Side-chain changes in a minibinder against a cyanobacterial DUF5615 protein

An exposed valine at the end of a helix marked this site on the target, a DUF5615 domain-containing protein from Cyanophyceae. A threonine and a tyrosine lay about one turn before it, and a proline-containing loop followed it.

Target sequence: MTDEISVRLRDARPDDKIHLLLWDLPDETEILRIVHYNNAHHVNYRKNLLQRIHPGKSFLTLHHNLDTELNAIKSMCCGVDKQIILLEGFDCLITYLQVTPGSRITLFWKQLEETRKLEKLLWILLPQQLEPKNWPAERIKRIPSG

The starting binder was a helical protein of 83 residues: MLTNEEIADEIFELLIDVFPENKTMSKEERKIIHDNLVKAVEDAKKEKGISSMSREELYEELKEQAEGNKYVIDVLKKRFGVN

The two are predicted to dock like this:
């Protein structure tokens, strides 16, 4: 029997700041197991972003609207019954910002790191290759790729 | 010299190379991202006061945009044939 480690997200401190869960290429079943184990609210950032984007507009400028994305993240923590949020699909935004001329990815990471007073304990799922440089180690948890 | 659309195509392919799971984007998602990239290129050229960009200039801009992320820079170098 493989001892698949159940990751405990609820013990994170400080619990009003953003935490990163570094995990390469989990499938949906693996993600749902973590969600279920921790009684977390599961959010897909890519789906949220696409719902907010108006098709056919010539002015879809994510690189200029980082405050909007910060507010969206904060809003995902509001009005939720559960105390833990697991946010997946964030790699879509990060990879976009990493490669898009004029975006300020380092500033965006700093603004995320400095975000405080979240209503819920927020974990952002990322592949390890997208780890930001200066994120506090006490707010990172890593799941080995096997 | 590269057109805005050619630059956006290059950046889109880089996006896939950096994170292959981006291949799962639907046609609608790809169009949204591509349109954003075209606009971002237009805005960046306007901000910098340039009207055209060579492939070599694009490489240098993308390297600067990567802000020292070794993984992204390594993918970029491989894609542009730089050692």
């Amino acid at each position: 029997m493989t001892d698949e480690i159940s990751v405990r997200l609820r013990d994170a401190r400080p619990d009003d700041k953003i935490h990163l869960l570094l995990w390469d290429l989990p499938d949906e079943t693996e993600i749902l197991r973590i969600v279920h184990y921790n009684n977390a609210h599961h959010v897909n950032y890519r789906k949220n972003l696409l719902q907010r984007i108006h098709p056919g507009k010539s002015f879809l400028t994510l690189h200029h609207n980082l405050d909007t994305e910060l507010n969206a993240i904060k809003s995902m923590c509001c009005g939720v019954d559960k105390q833990i949020i697991l946010l997946e699909g964030f790699d879509c935004l990060i990879t976009y910002l990493q490669v898009t001329p004029g975006s300020r990815i380092t500033l965006f990471w700093k603004q995320l790191e400095e975000t405080r007073k979240l209503e819920k304990l927020l974990w952002i799922l990322l592949p390890q290759q997208l780890e930001p440089k200066n994120w506090p180690a006490e707010r990172i948890k890593r799941i080995p790729s096997g | 010299m590269l057109t805005n659309e050619e630059i956006a195509d290059e950046i889109f392919e880089l996006l896939i190379d950096v994170f292959p799971e981006n291949k799962t984007m639907s046609k609608e998602e790809r169009k949204i991202i591509h349109d954003n990239l075209v606009k971002a290129v237009e805005d960046a050229k306007k901000e910098k006061g340039i009207s055209s960009m060579s492939r070599e200039e694009l490489y240098e801009e993308l390297k600067e945009q990567a802000e020292g992320n070794k993984y992204v820079i390594d993918v970029l170098k491989k894609r542009f044939g730089v050692n």

All structures and binding outcomes described here were computed, and none was measured. The valine, target V99, initially lay against binder helix 1, while helices 2, 3 and 4 covered the surrounding surface. Each mutant was made from the baseline, meaning the best design up to that point, and was compared with it.

D43F replaced an aspartate in binder helix 2 that hydrogen-bonded to target H64. Predicted affinity decreased. The mutant could not be placed reliably on the target, but a plausible cost was that phenylalanine had no polar group to offer the histidine.

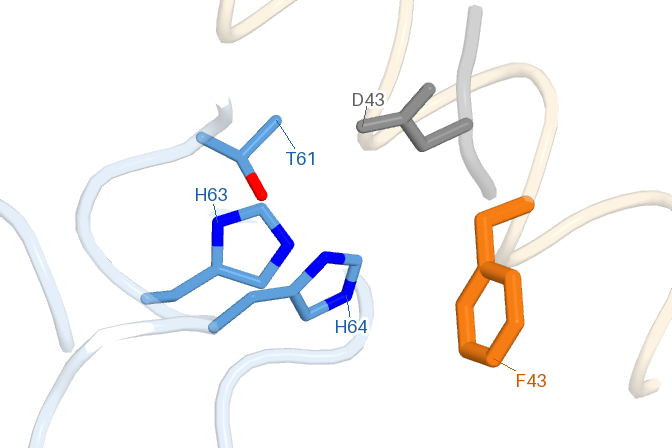
D43F near target T61, H63 and H64, with the old side chain in gray, the new one in orange and target residues in blue. These views use one predicted model apiece and draw its polar contacts as dashes; the description keeps to bonds found in a majority of the models.

E21S shortened a binder loop glutamate that only grazed target L25. The mutant came out ahead in the prediction and became the baseline. The serine made marginal contact with target R46, and elsewhere the backbone of binder A66 gained a hydrogen bond to target Q98. The local contacts did not explain the gain.

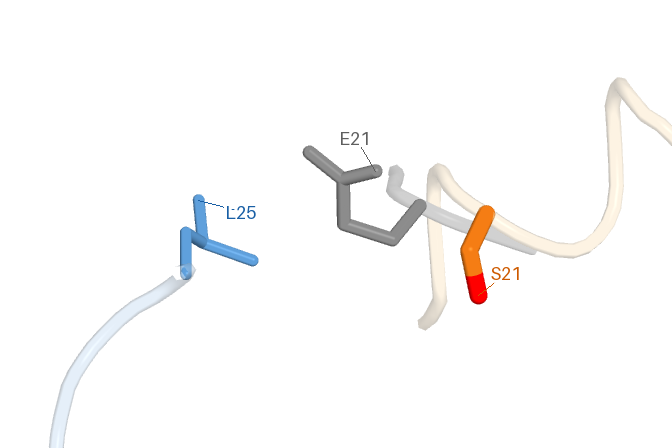
E21S beside target L25.

E67G removed the side chain of a binder loop residue that hydrogen-bonded to target T106 and, through its backbone, to K133. The mutation was predicted to be neutral and was not kept. Glycine hardly reached K133, which suggested that these bonds had contributed little.

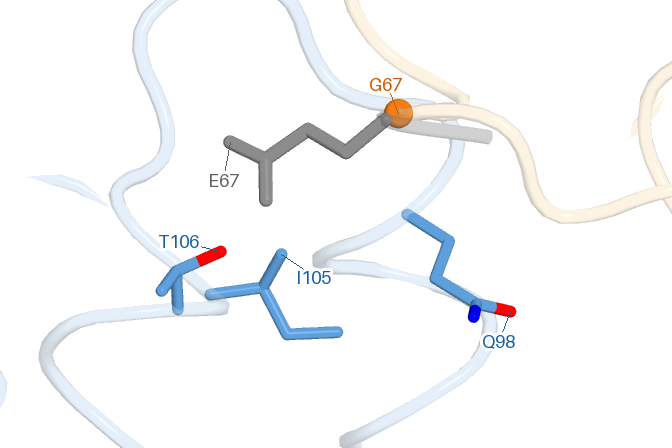
E67G with target Q98, I105 and T106.

In binder helix 2, E29P replaced a glutamate that formed a salt bridge with target R46 and lay against L50. The predicted effect was negative, and no dependable binding arrangement emerged. Proline lacks both the charge and a backbone NH, so it may have cost the ion pair and disturbed the helix.

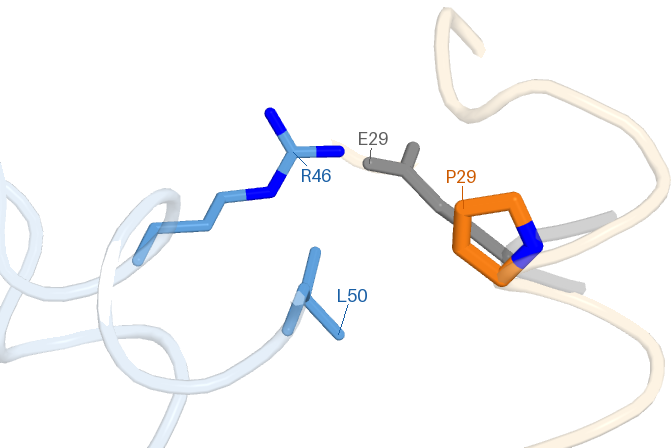
E29P overlaid on the baseline complex, with target R46 and L50.

D35H changed a helix 2 aspartate that had no consistent contact with the target. Predicted affinity stayed about level, and the baseline was retained. The histidine reached target F59, while binder A66 lost its bond to target Q98. An added contact did not necessarily make a better design.

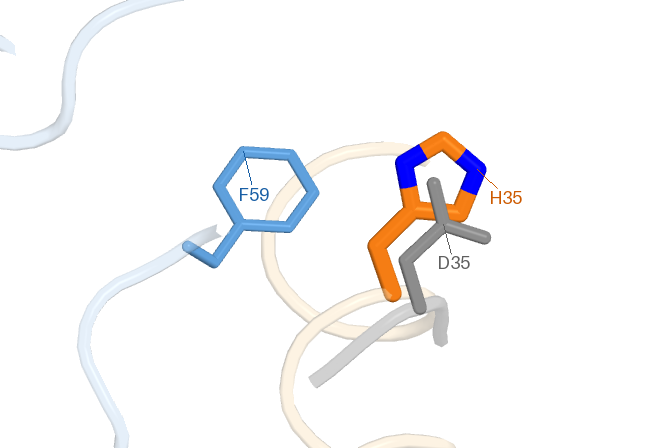
D35H next to target F59.

L37Y enlarged a helix 2 leucine that rested on target Y96 and T100. This mutant scored far below the baseline, and its position on the target was uncertain. The space that suited leucine was probably too tight for a rigid ring bearing a hydroxyl.

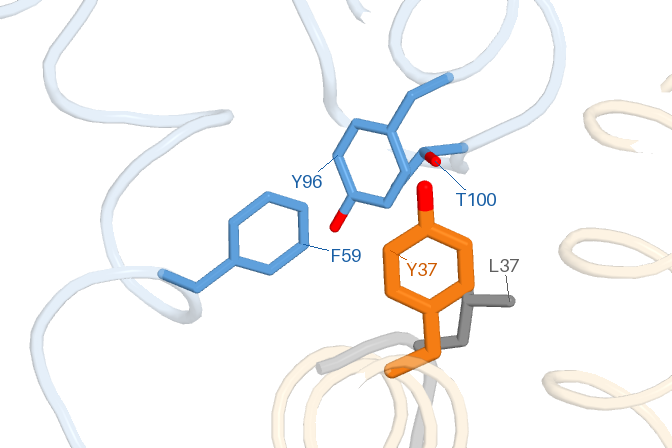
L37Y overlaid on the baseline complex, with target F59, Y96 and T100.

A66Y introduced a tyrosine into binder helix 3, where alanine had bonded to target Q98 through its backbone. The mutation was predicted to be strongly deleterious. No trustworthy complex was obtained, so crowding at a point of close backbone approach remained only a likely explanation.

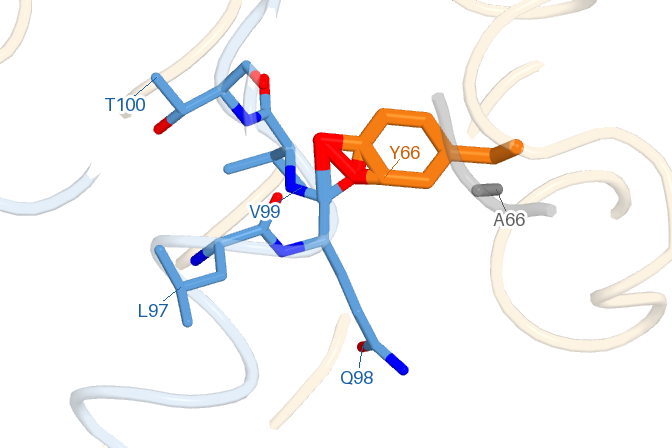
A66Y alongside target L97, Q98, V99 and T100.

L14Y exchanged a helix 1 leucine that touched target V99. Predicted affinity increased, and the mutation was carried forward. Tyrosine stayed on V99, binder L15 moved from target T95 to Y96, and binder P20 gained target P127 and L130. Binder L37 and A44 lost contact with target T100 and P101, respectively. The broader ring may have covered the valine better and subtly reseated the binder.

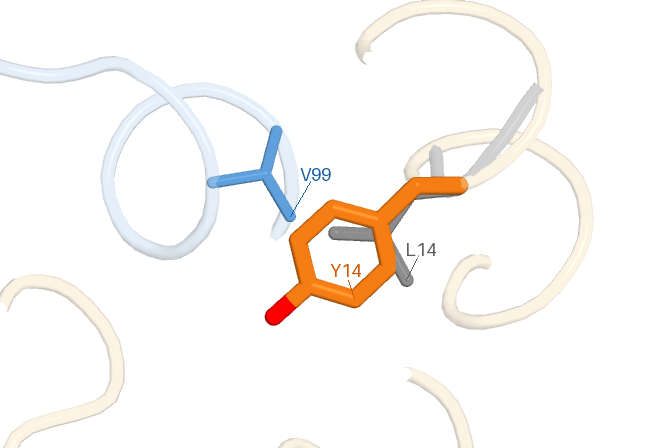
L14Y against target V99.

A44Y enlarged a helix 2 alanine that now had no persistent target contact. The predicted effect was positive, making this mutant the baseline. The ring lay on target P101 and G102; binder N36 also gained target Y96, while binder I33 lost target L50. Tyrosine apparently spanned a gap that alanine could not, and proline and glycine offered good surfaces for an aromatic face.

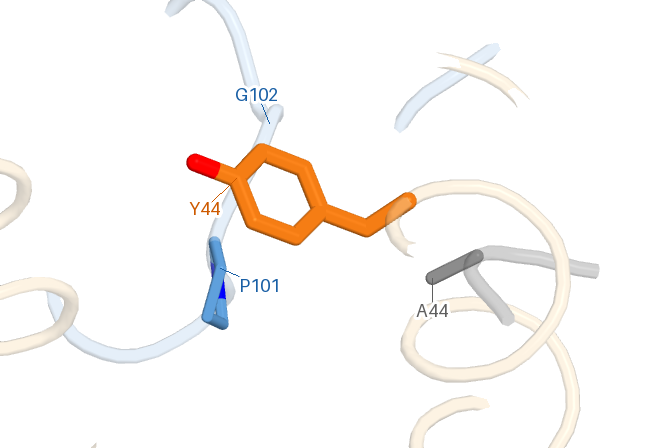
A44Y with target P101 and G102.

I32V trimmed one carbon from a helix 2 isoleucine in contact with target I53. The mutant scored about level with the baseline and was set aside. Valine still reached I53, binder N36 gained a hydrogen bond to the backbone of target L62, and binder K39 met target F59. Either branched side chain seemed adequate here.

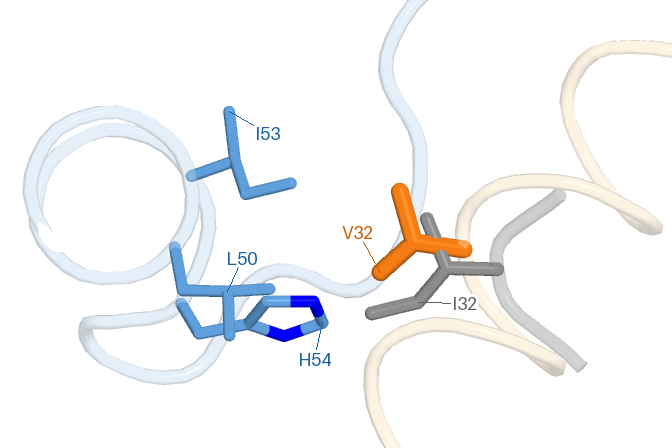
I32V near target L50, I53 and H54.

In binder helix 3, L62F replaced a leucine that leaned on target P101. Predicted affinity decreased sharply. Phenylalanine touched more of the target, spanning V99, T100 and P101, but binder I11 lost P101 and the contacts of binder F19 and P20 were rearranged. The ring probably intruded on packing that neighbouring residues already supplied.

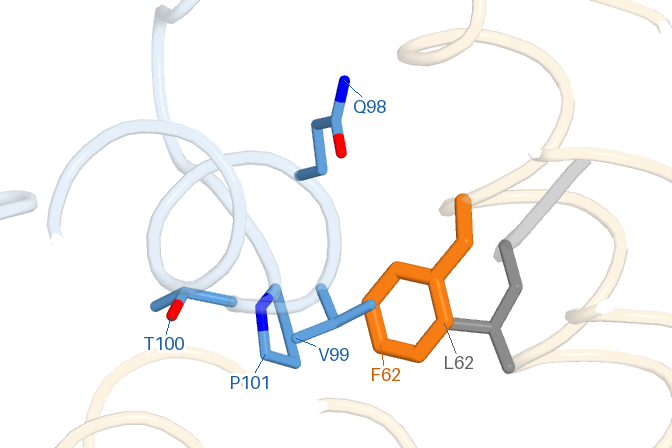
Binder L62F with target Q98, V99, T100 and P101.

S21E restored the original glutamate at a binder position where serine now hydrogen-bonded to target D91. The predicted effect was negligible, and serine stayed. Glutamate bonded through its backbone to target R46 instead, and several other contacts shifted. The earlier advantage of serine therefore seemed to depend on the surrounding design.

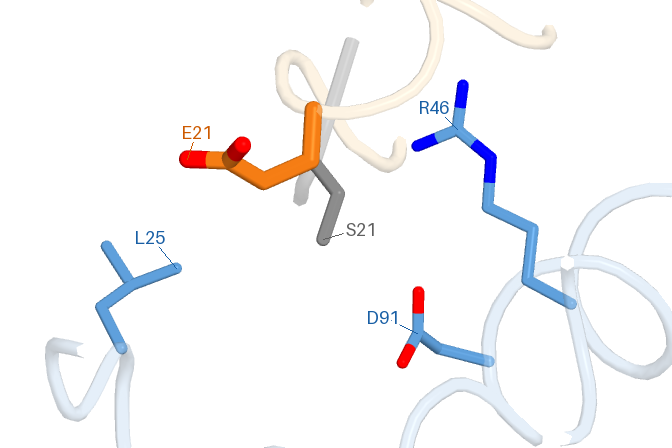
S21E among target L25, R46 and D91.

Y71L replaced the helix 4 tyrosine that lay across target Q129 and L130. The mutant came out far behind in the prediction. The binder shifted, leucine met target V99 instead, and binder V18 and P20 lost contacts. The long aromatic side chain had probably held this edge of the interface in position.

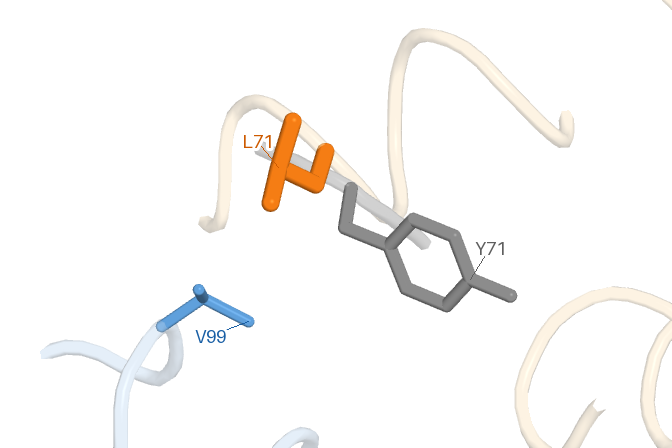
Y71L and target V99, with the two binders superimposed.

I11E placed a charge in binder helix 1, where isoleucine touched target V99 and P101. The predicted effect was strongly negative. Glutamate retained only V99, and binder V18 and F19 lost target T95, although the loop after helix 1 made some new contacts. Holding a carboxylate against nonpolar surface, away from water, was the likely penalty.

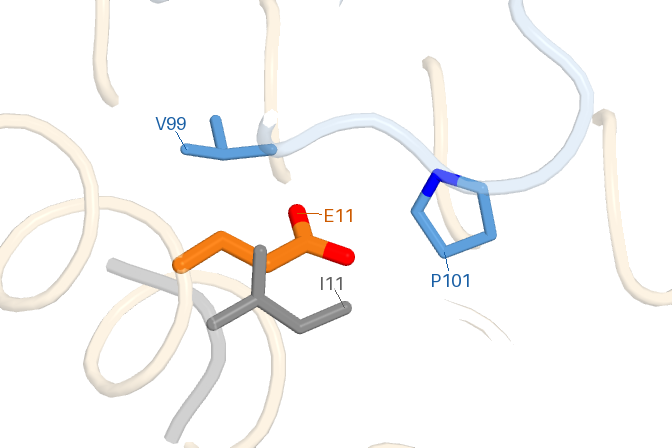
I11E beside target V99 and P101.

P20D changed a binder loop proline that nestled against target L25, P127 and L130. It scored far below the baseline. Aspartate found no lasting partner, and the binder slid, losing helix 1 contacts with target T95 and V99. Proline had likely provided both a nonpolar surface and a constrained loop shape.

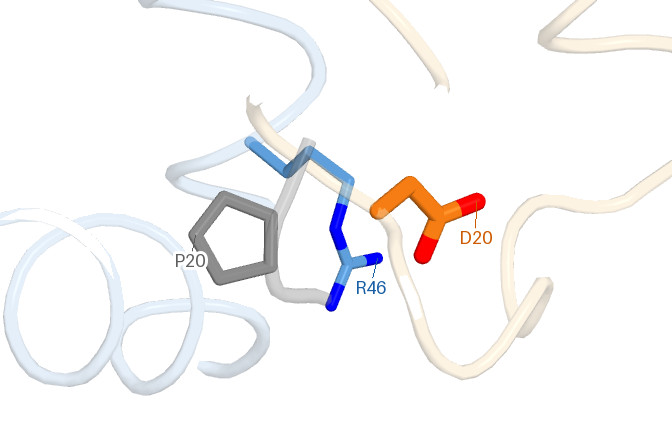
P20D and target R46, with the two binders superimposed.

Q65M replaced a helix 3 glutamine that hydrogen-bonded to the target backbone at L97, T100, G102 and S103, bonded to the S103 side chain, and touched T100 and P101. The mutation was predicted to be deleterious. Methionine kept the packing and made a backbone bond to target Q98, but the original network was gone. Similar length apparently could not substitute for an amide able to donate and accept hydrogen bonds.

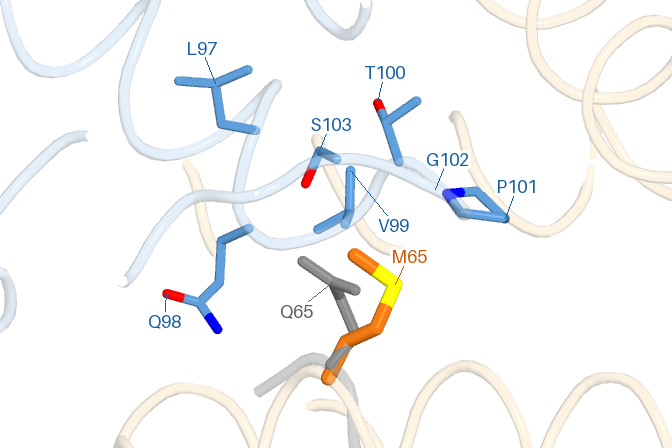
Q65M with the target segment from L97 to S103.

N36I altered a helix 2 asparagine that bonded to the backbone of target L60 and contacted L60 and Y96. Predicted affinity decreased greatly. The binder adopted a different binding arrangement, with isoleucine against target Q51. Loss of the polar amide may have contributed, though so large a rearrangement obscured the local cause.

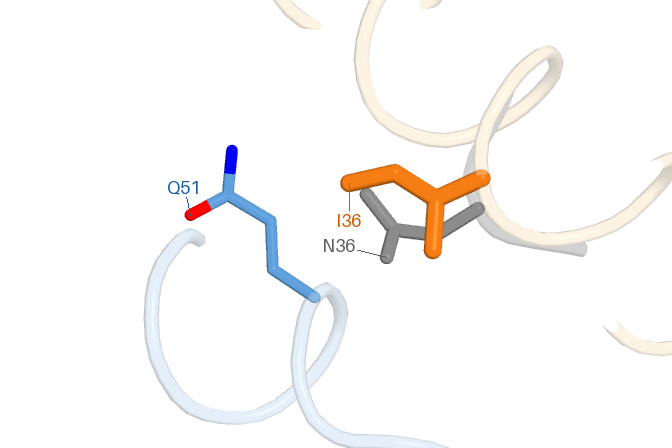
N36I and target Q51, with the two binders superimposed.

L15F enlarged a helix 1 leucine that sat among target T95, Y96 and V99. The mutation was predicted to be beneficial and was kept. Phenylalanine held the same partners and binder V18 gained V99, although binder A66 and E67 lost their bonds to target Q98 and T106. Fuller packing against the target helix presumably outweighed those losses.

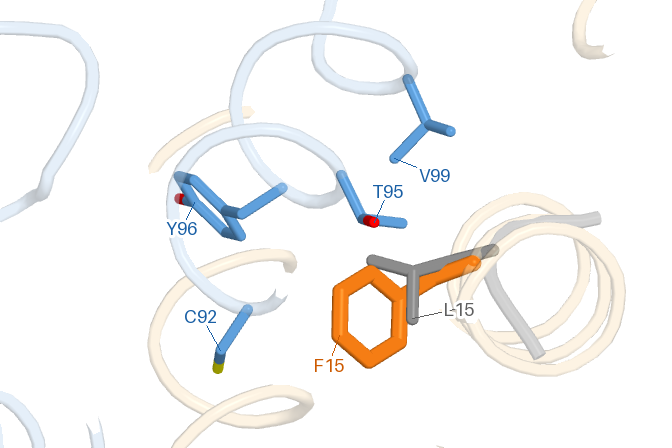
L15F with target C92, T95, Y96 and V99.

The best design overall combined E21S, L14Y, A44Y and L15F. It came out far ahead of the starting binder in the prediction, and its interface was modelled with confidence.

Final sequence: MLTNEEIADEIFEYFIDVFPSNKTMSKEERKIIHDNLVKAVEDYKKEKGISSMSREELYEELKEQAEGNKYVIDVLKKRFGVN

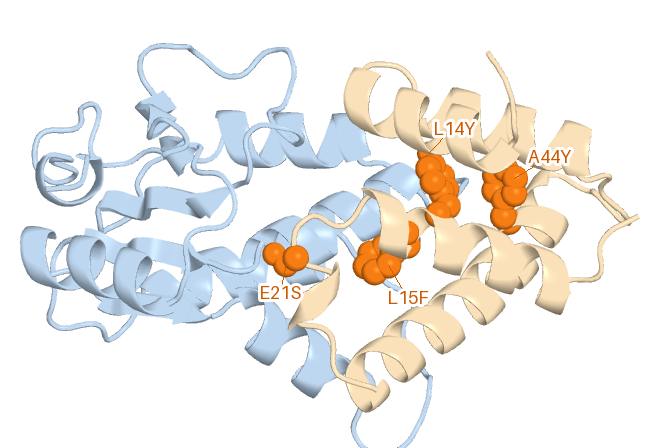
The whole final complex, with the target in pale blue, the binder in pale orange and side chains that differ from the start as orange spheres.

Taken together, the predictions favored a largely nonpolar cover over target T95, Y96, V99 and P101. On the binder, that meant aromatic rings at positions 14, 15 and 44, with aliphatic side chains at 11, 37 and 62. Binder P20 and Y71 were favored over their replacements on the neighbouring target patch of P127, Q129 and L130.

The predictions also favored keeping particular polar residues on the binder: Q65 for the target backbone between L97 and S103, E29 opposite target R46, D43 near target H64, and N36 beside target Y96. Binder positions 32, 35 and 67 tolerated the changes tried, and serine at 21 helped in only one context. The changes to avoid were acidic side chains at binder positions 11 and 20, proline at 29, nonpolar replacements at 36, 43 and 65, leucine at 71, and aromatic bulk at 37, 62 and 66.